Client: What surface of the target does this binder cover?

Consultant: A patch of the bacterial small ribosomal subunit protein uS5 where strands lie beside a helix, presenting hydrophobic side chains bordered by charged ones. The binder is a 63-residue miniprotein. All structures and binding effects here are computed rather than measured.

Client: The target sequence is: MADSHNQSGSNSSARGGRRRPAAAPKEFEERVVEINRVTRVVKGGKRMRFRALVVIGDKNGRVAYGLGKAADVTTAVAKAVTDAKKDMRTVYLNKGTLPYLVEGKHKSAHVLIKPAQSGTGLIAGGPVRVVLDLVGVKDAAAKMLGSSNKISNIVATIDALSQMISPKAIFEQRGSRSSRDRDNKSKAQEETV

The starting binder is: EDFFDKAIKAVIKYQNTFSIKELKKFRKELKEEFLKQFDTEEDKYELKNFLSLVDYVIKQREQ

This is the structural model for those sequences.
Amino acid sequence: MADSHNQSGSNSSARGGRRRPAAAPKEFEERVVEINRVTRVVKGGKRMRFRALVVIGDKNGRVAYGLGKAADVTTAVAKAVTDAKKDMRTVYLNKGTLPYLVEGKHKSAHVLIKPAQSGTGLIAGGPVRVVLDLVGVKDAAAKMLGSSNKISNIVATIDALSQMISPKAIFEQRGSRSSRDRDNKSKAQEETV
Amino acid sequence: EDFFDKAIKAVIKYQNTFSIKELKKFRKELKEEFLKQFDTEEDKYELKNFLSLVDYVIKQREQ
């Protein structure tokens, strides 16, 4: 009888035999990177708000960060996760590491990330390491060369990873190649031969 | 930076290095210590939010 094998392996028993419980969308892991309590001075006095910074990723090349603010931490985190899902970035990983050194900058943050030998693990400052872990990088070394601001370092890290390996990011500007500084100028909009 | 700020930062700092059991212990101990000393509505609201953060972290670890 389904005895010790709990009835049947494939019968959704692996999914807990639940219809809905499997709605556990392990598609993305979520990590809270920072929660700040911010006090707002309003006409009625002070009121507390929380700002949540989260990173989500599938450990398979997709990662994003999000920010949320709300009166409750739970709501702020949920908003941050929803915010992160709006701008998922795809990073092209090479066997759990990077093909070469990359760097990213955002505001005063400056992140340098280089590949590392298999088995090294992630040697990175907290916010950078969270991004690398959730995107699925297994071996890399990174250094924060500028500000220690967590949001800025996360953005810089994601930008660095996205610029280097994402063929999509290169073509998102209307099929033109992205060069360092042609950015925002959308010259790419013109067209590329 | 007050008691809740430090507690929240600790949870975030150790959310992936503490075991789930350690996170639950931290939750329980902090709640108990808090309830001995703080009882305004604002304090209870901050405690609620801290406990919600810990519960969220535990849930992420349990998936």

How do they meet?

Consultant: Binder helix 1 lays Ile8, Ile12, Gln15 and Asn16 along the target strand from Arg31 to Arg37. Helix 3 brings Asn49, Leu53 and Tyr56 against a patch including target Phe50, Val73 and Val77. The binder's Asp2, Asp5 and Glu46 form salt bridges with target Arg37. Each step mutates the baseline, the best binder so far, and is judged against it.

Client: Does I12P with L53Y help or hurt?

Consultant: It hurts badly in the prediction, leaving no reliable binding arrangement. Binder Ile12 lies against target residues Val32 through Ile35, and binder Leu53 against target Ile35 and Val73. Proline may disrupt helix 1, or tyrosine may bury a hydroxyl among hydrophobic groups; this step cannot separate the two.

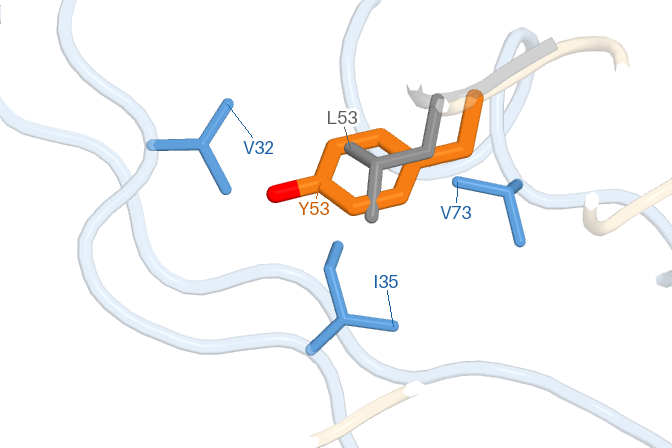
L53Y beside target Val32, Ile35 and Val73, with the old side chain gray, the new one orange and target residues blue. The close-ups each come from a single predicted structure, whose polar contacts are dashed; the text goes by what most predictions agree on, which may be fewer bonds.

Client: Will I8M let the binder engage the target more strongly?

Consultant: No, about as strongly, by prediction. Methionine keeps the contact with target Ile35 but loses target Arg37, while binder Phe4 picks up target Phe50. The more flexible hydrophobic chain seems an even trade, and Ile8 stays.

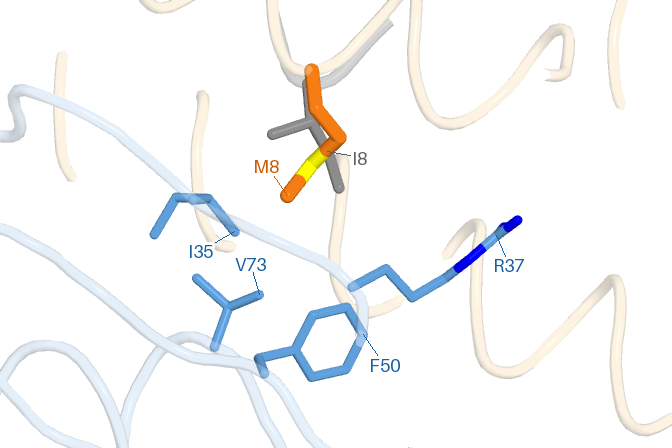
I8M with target Ile35, Arg37, Phe50 and Val73.

Client: Evaluate Y45F with N49Q: better binder, worse binder, or equivalent?

Consultant: A better predicted binder, and the new baseline. Binder position 45 gives up a hydrogen bond to the backbone of target Ala71 and rests against target Phe50, a natural partner for a nonpolar ring. The longer Gln49 retains asparagine's contacts with target Phe50 and Val73, including the hydrogen bond to the latter's backbone, and also reaches target Asp72. Neighboring contacts shift too, and neither mutation can take sole credit.

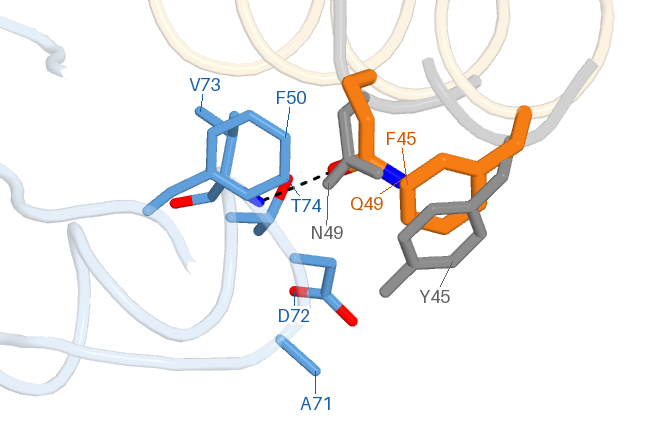
Y45F and N49Q with target Phe50, Ala71, Asp72 and Val73.

Client: Does L53A help or hurt?

Consultant: It is predicted to hurt severely. Binder Leu53 leans on target Val73, and with alanine no dependable complex emerges. A lone methyl group probably leaves a hollow in the hydrophobic center of the interface.

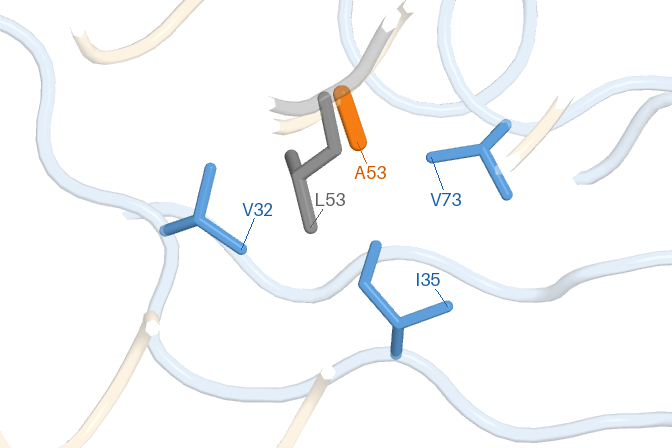
L53A laid onto the earlier design's pose, with target Val32, Ile35 and Val73.

Client: Will Q15H with Q63W strengthen engagement?

Consultant: No, predicted binding is far weaker, and the binder's placement becomes uncertain. Its Gln15 touches target Arg31 and Val32 and hydrogen-bonds to that valine's backbone, while its Gln63 touches target Lys26. Histidine may miss the backbone bond, though the bulky terminal tryptophan could also be responsible.

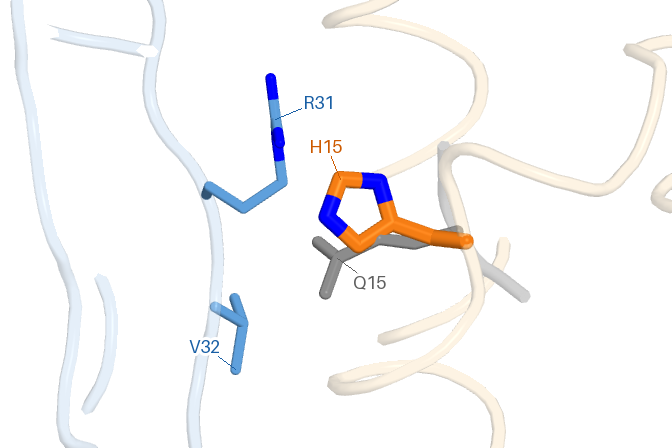
Q15H laid onto the earlier design's pose, with target Arg31 and Val32.

Client: Evaluate F45R, E46D and Q49M together: better, worse, or equivalent?

Consultant: Much worse as modelled, with no credible docking. The binder loses the ring against target Phe50, shortens the acid paired with target Arg37, and loses the amide beside the backbone of target Val73. Methionine's side chain cannot replace an amide's hydrogen bonding, but any of these losses could matter.

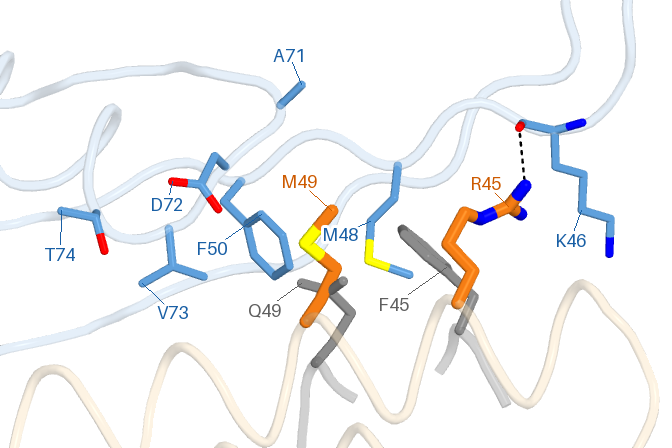
F45R and Q49M with target Met48, Phe50, Asp72 and Val73.

Client: Does L53F help or hurt?

Consultant: It helps, the prediction says, and joins the baseline. Where leucine touches only target Val73, phenylalanine spans target Val32, Ile35 and Val73. Binder Gln49 also gains a hydrogen bond to target Asp72. Together with the alanine result, this suggests a hydrophobic space between strand and helix that rewards fuller packing.

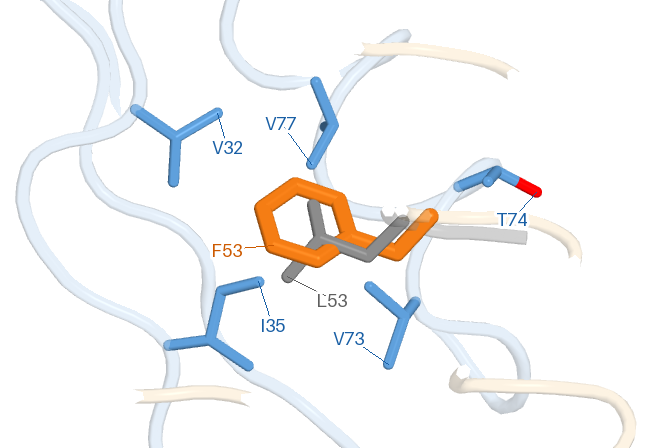
L53F with target Val32, Ile35, Val73 and Val77.

Client: Will V57L make the binder hold on more strongly?

Consultant: No, less strongly, as computed, so Val57 stays. Neither side chain has a lasting contact with the target, and binder Phe53 actually gains one with target Val77. The contacts don't explain the decline.

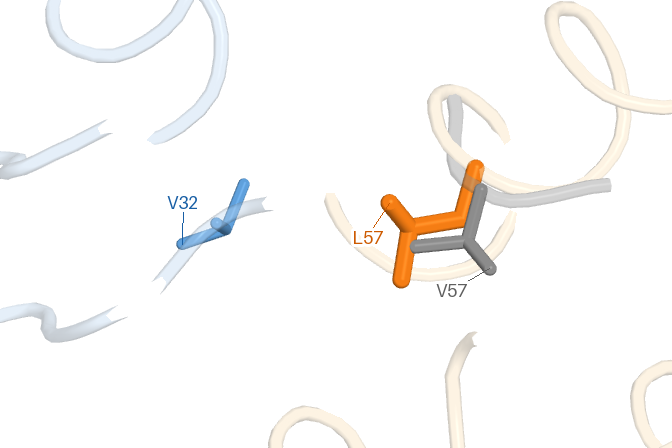
V57L with target Val32.

Client: Is the binder better, worse, or equivalent with D5S?

Consultant: Equivalent in predicted binding, and the baseline keeps Asp5. Its salt bridge to target Arg37 dwindles to a glancing touch from serine. Binder Asp2 and Glu46 still pair with that arginine, which may make this bridge dispensable.

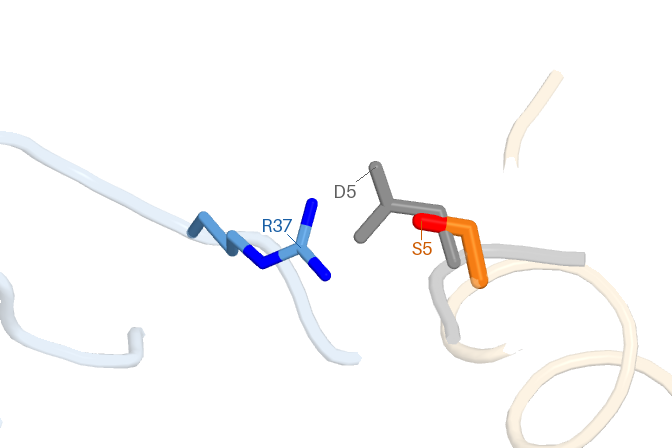
D5S with target Arg37.

Client: Does F4L help or hurt?

Consultant: It hurts predicted binding. In the baseline, binder Phe4 rests against target Arg37 and Phe50, whereas leucine finds no consistent partner. The salt bridge from binder Asp2 to target Arg37 also goes, as does the hydrogen bond from binder Gln49 to target Asp72. The ring's reach and flat face probably steady this end of the interface.

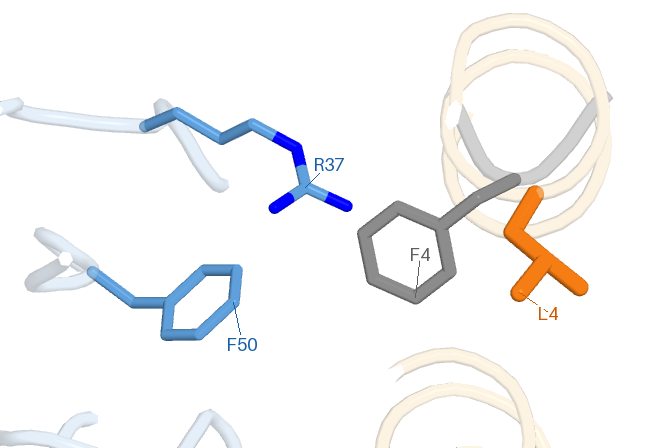
F4L with target Arg37 and Phe50.

Client: Will E42V, F53Y and Y56W together engage the target more strongly?

Consultant: No, far less strongly in the model, which cannot place the binder with confidence. Its Glu42 has no regular target contact to lose. Tyr53, however, brings a hydroxyl toward the target's nonpolar Val32, Ile35 and Val73, and Trp56 replaces a tyrosine that hydrogen-bonds to target Glu30 and touches target Val77. Either aromatic swap is a plausible cause, but neither is isolated.

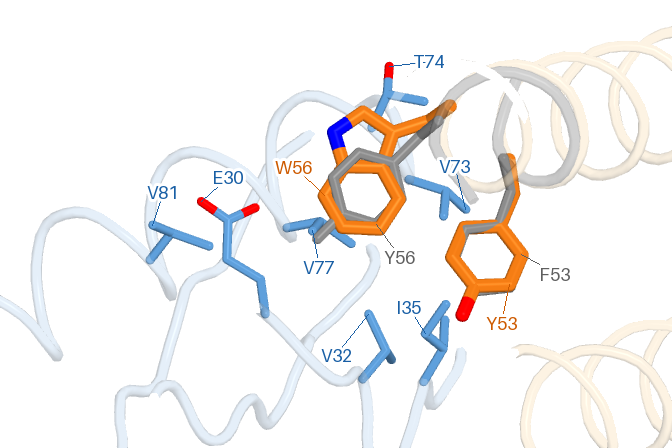
F53Y and Y56W with target Glu30, Val32, Ile35, Val73 and Val77.

Client: Does I12F help or hurt?

Consultant: It hurts greatly, with no trustworthy complex predicted. Binder Ile12 fits along target Val32, Val33, Glu34 and Ile35. Phenylalanine is hydrophobic too, so the likely problem is shape: a large rigid ring may not fit where the helix runs close to the strand.

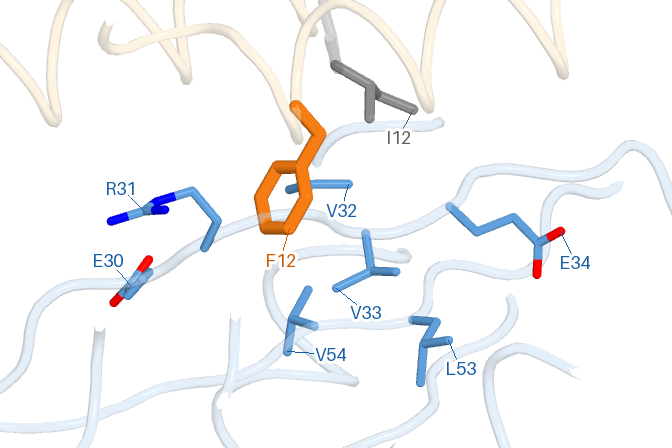
I12F laid onto the earlier design's pose, with target Arg31, Val32, Val33 and Glu34.

Client: Will D2Q let the binder engage more strongly?

Consultant: No, the expected strength is about the same, and Asp2 remains. Glutamine loses the salt bridge to target Arg37 and forms no stable replacement, while binder Asp5 adds packing against that arginine. Again, the other acids seem to cover for a missing one.

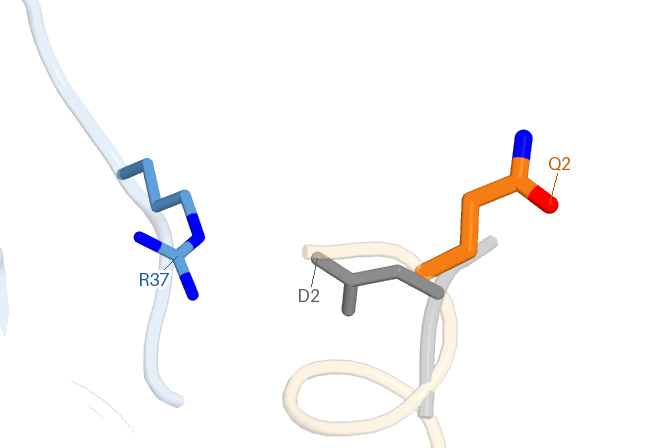
D2Q with target Arg37.

Client: Evaluate I12W, E42G and S52Y: better, worse, or equivalent?

Consultant: Far worse by prediction, with no settled binding mode. Tryptophan puts even more bulk than phenylalanine where binder Ile12 meets the target strand. But glycine may also loosen helix 3, and tyrosine may crowd a spot where binder Ser52 only grazes target Thr74, so the blame could be shared.

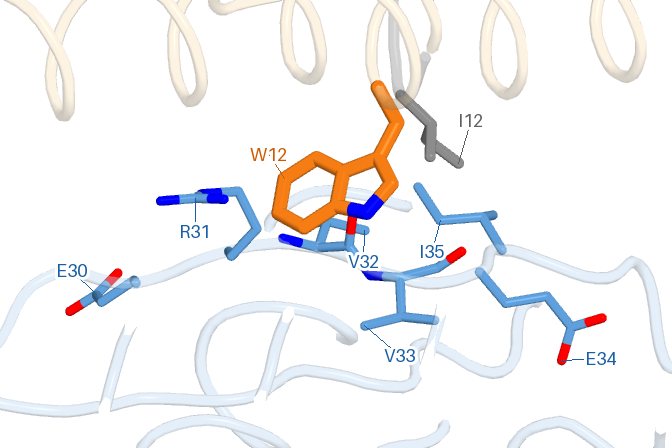
I12W laid onto the earlier design's pose, with target Glu30 through Ile35.

Client: Does E42R with F45W help or hurt?

Consultant: Neither, according to the prediction, so the baseline stands. Binder position 42 has no persistent target contact with either charge. Trp45 meets target Phe50 as phenylalanine does, though binder Gln49 loses its packing against target Val73. Position 45 appears to have room for a larger ring.

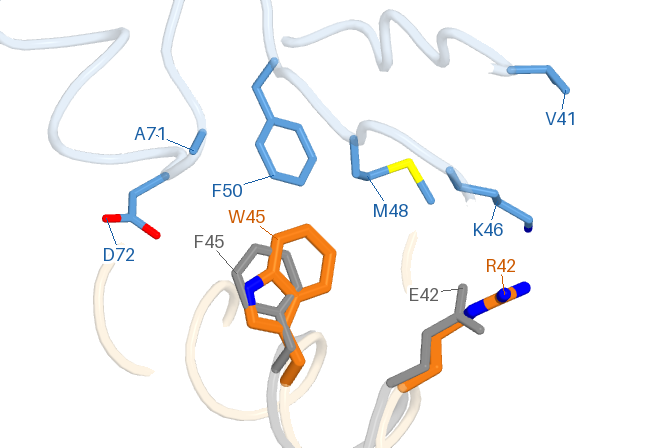
E42R and F45W with target Lys46, Met48 and Phe50.

Client: Will N16S, F34Y and T40S give stronger engagement?

Consultant: Yes, stronger as predicted, and all three enter the baseline. Binder Ser16 touches target Arg31, just as asparagine does. Binder positions 34, in helix 2, and 40, in a loop, make no sustained target contact before or after. The contacts offer no explanation for the gain.

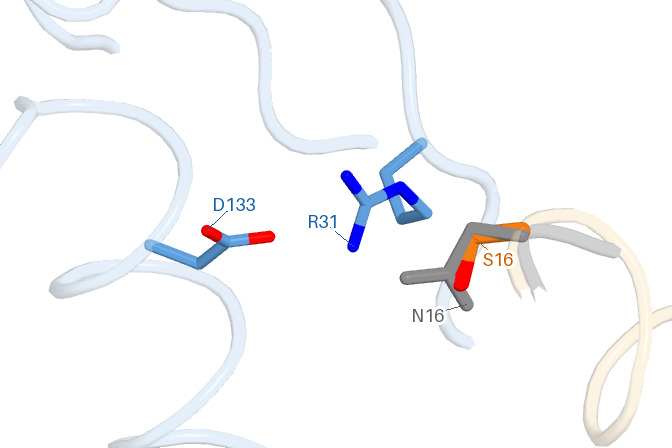
N16S with target Arg31 and Asp133.

Client: Evaluate E46L: better binder, worse binder, or equivalent?

Consultant: A better binder in the prediction, and it becomes the baseline. Position 46 exchanges a salt bridge with target Arg37 for hydrophobic contact with target Met48, and binder Gln60 gains packing against target Glu30. With binder Asp2 and Asp5 still pairing with the arginine, covering the methionine is probably worth more than another exposed charge pair.

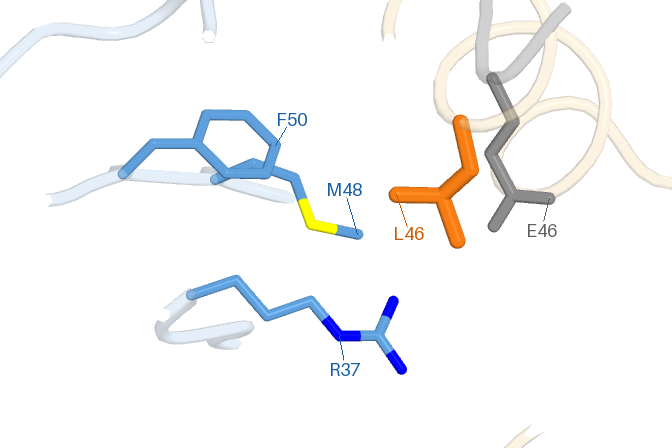
E46L with target Arg37, Met48 and Phe50.

Client: Which design comes out best overall?

Consultant: This one, carrying N16S, F34Y, T40S, Y45F, E46L, N49Q and L53F. It is predicted to bind far better than the start, with a confidently modelled interface. Its sequence is: EDFFDKAIKAVIKYQSTFSIKELKKFRKELKEEYLKQFDSEEDKFLLKQFLSFVDYVIKQREQ

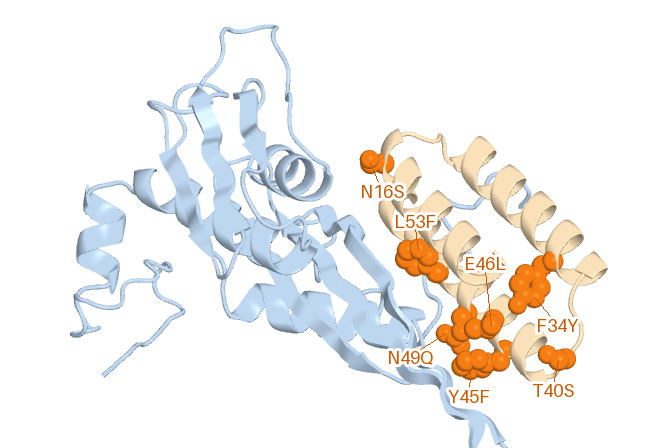
The whole final complex, with the target pale blue, the binder pale orange and side chains that differ from the start as orange spheres.

Client: So what does this target want from a binder?

Consultant: The predictions favor well-fitted hydrophobic side chains: Phe53 across target Val32, Ile35 and Val73, and the compact binder Ile12 against the strand. They favor aromatic rings at binder positions 4 and 45 around target Phe50, and leucine at binder position 46 against target Met48. Binder position 8 accepts isoleucine or methionine.

Around that core, the favored design keeps hydrogen bonds from Gln15 to the backbone of target Val32, from Gln49 to target Asp72 and the backbone of target Val73, and from Tyr56 and Gln60 to target Glu30, though no step isolates their value. It also keeps acids near target Arg37, where any one of the original three appears replaceable.

The predictions argue against alanine at binder position 53, a large ring at 12, and leucine at 4 or 57. Proline at 12 and tyrosine at 53 are suspect too, although they appear only alongside other mutations.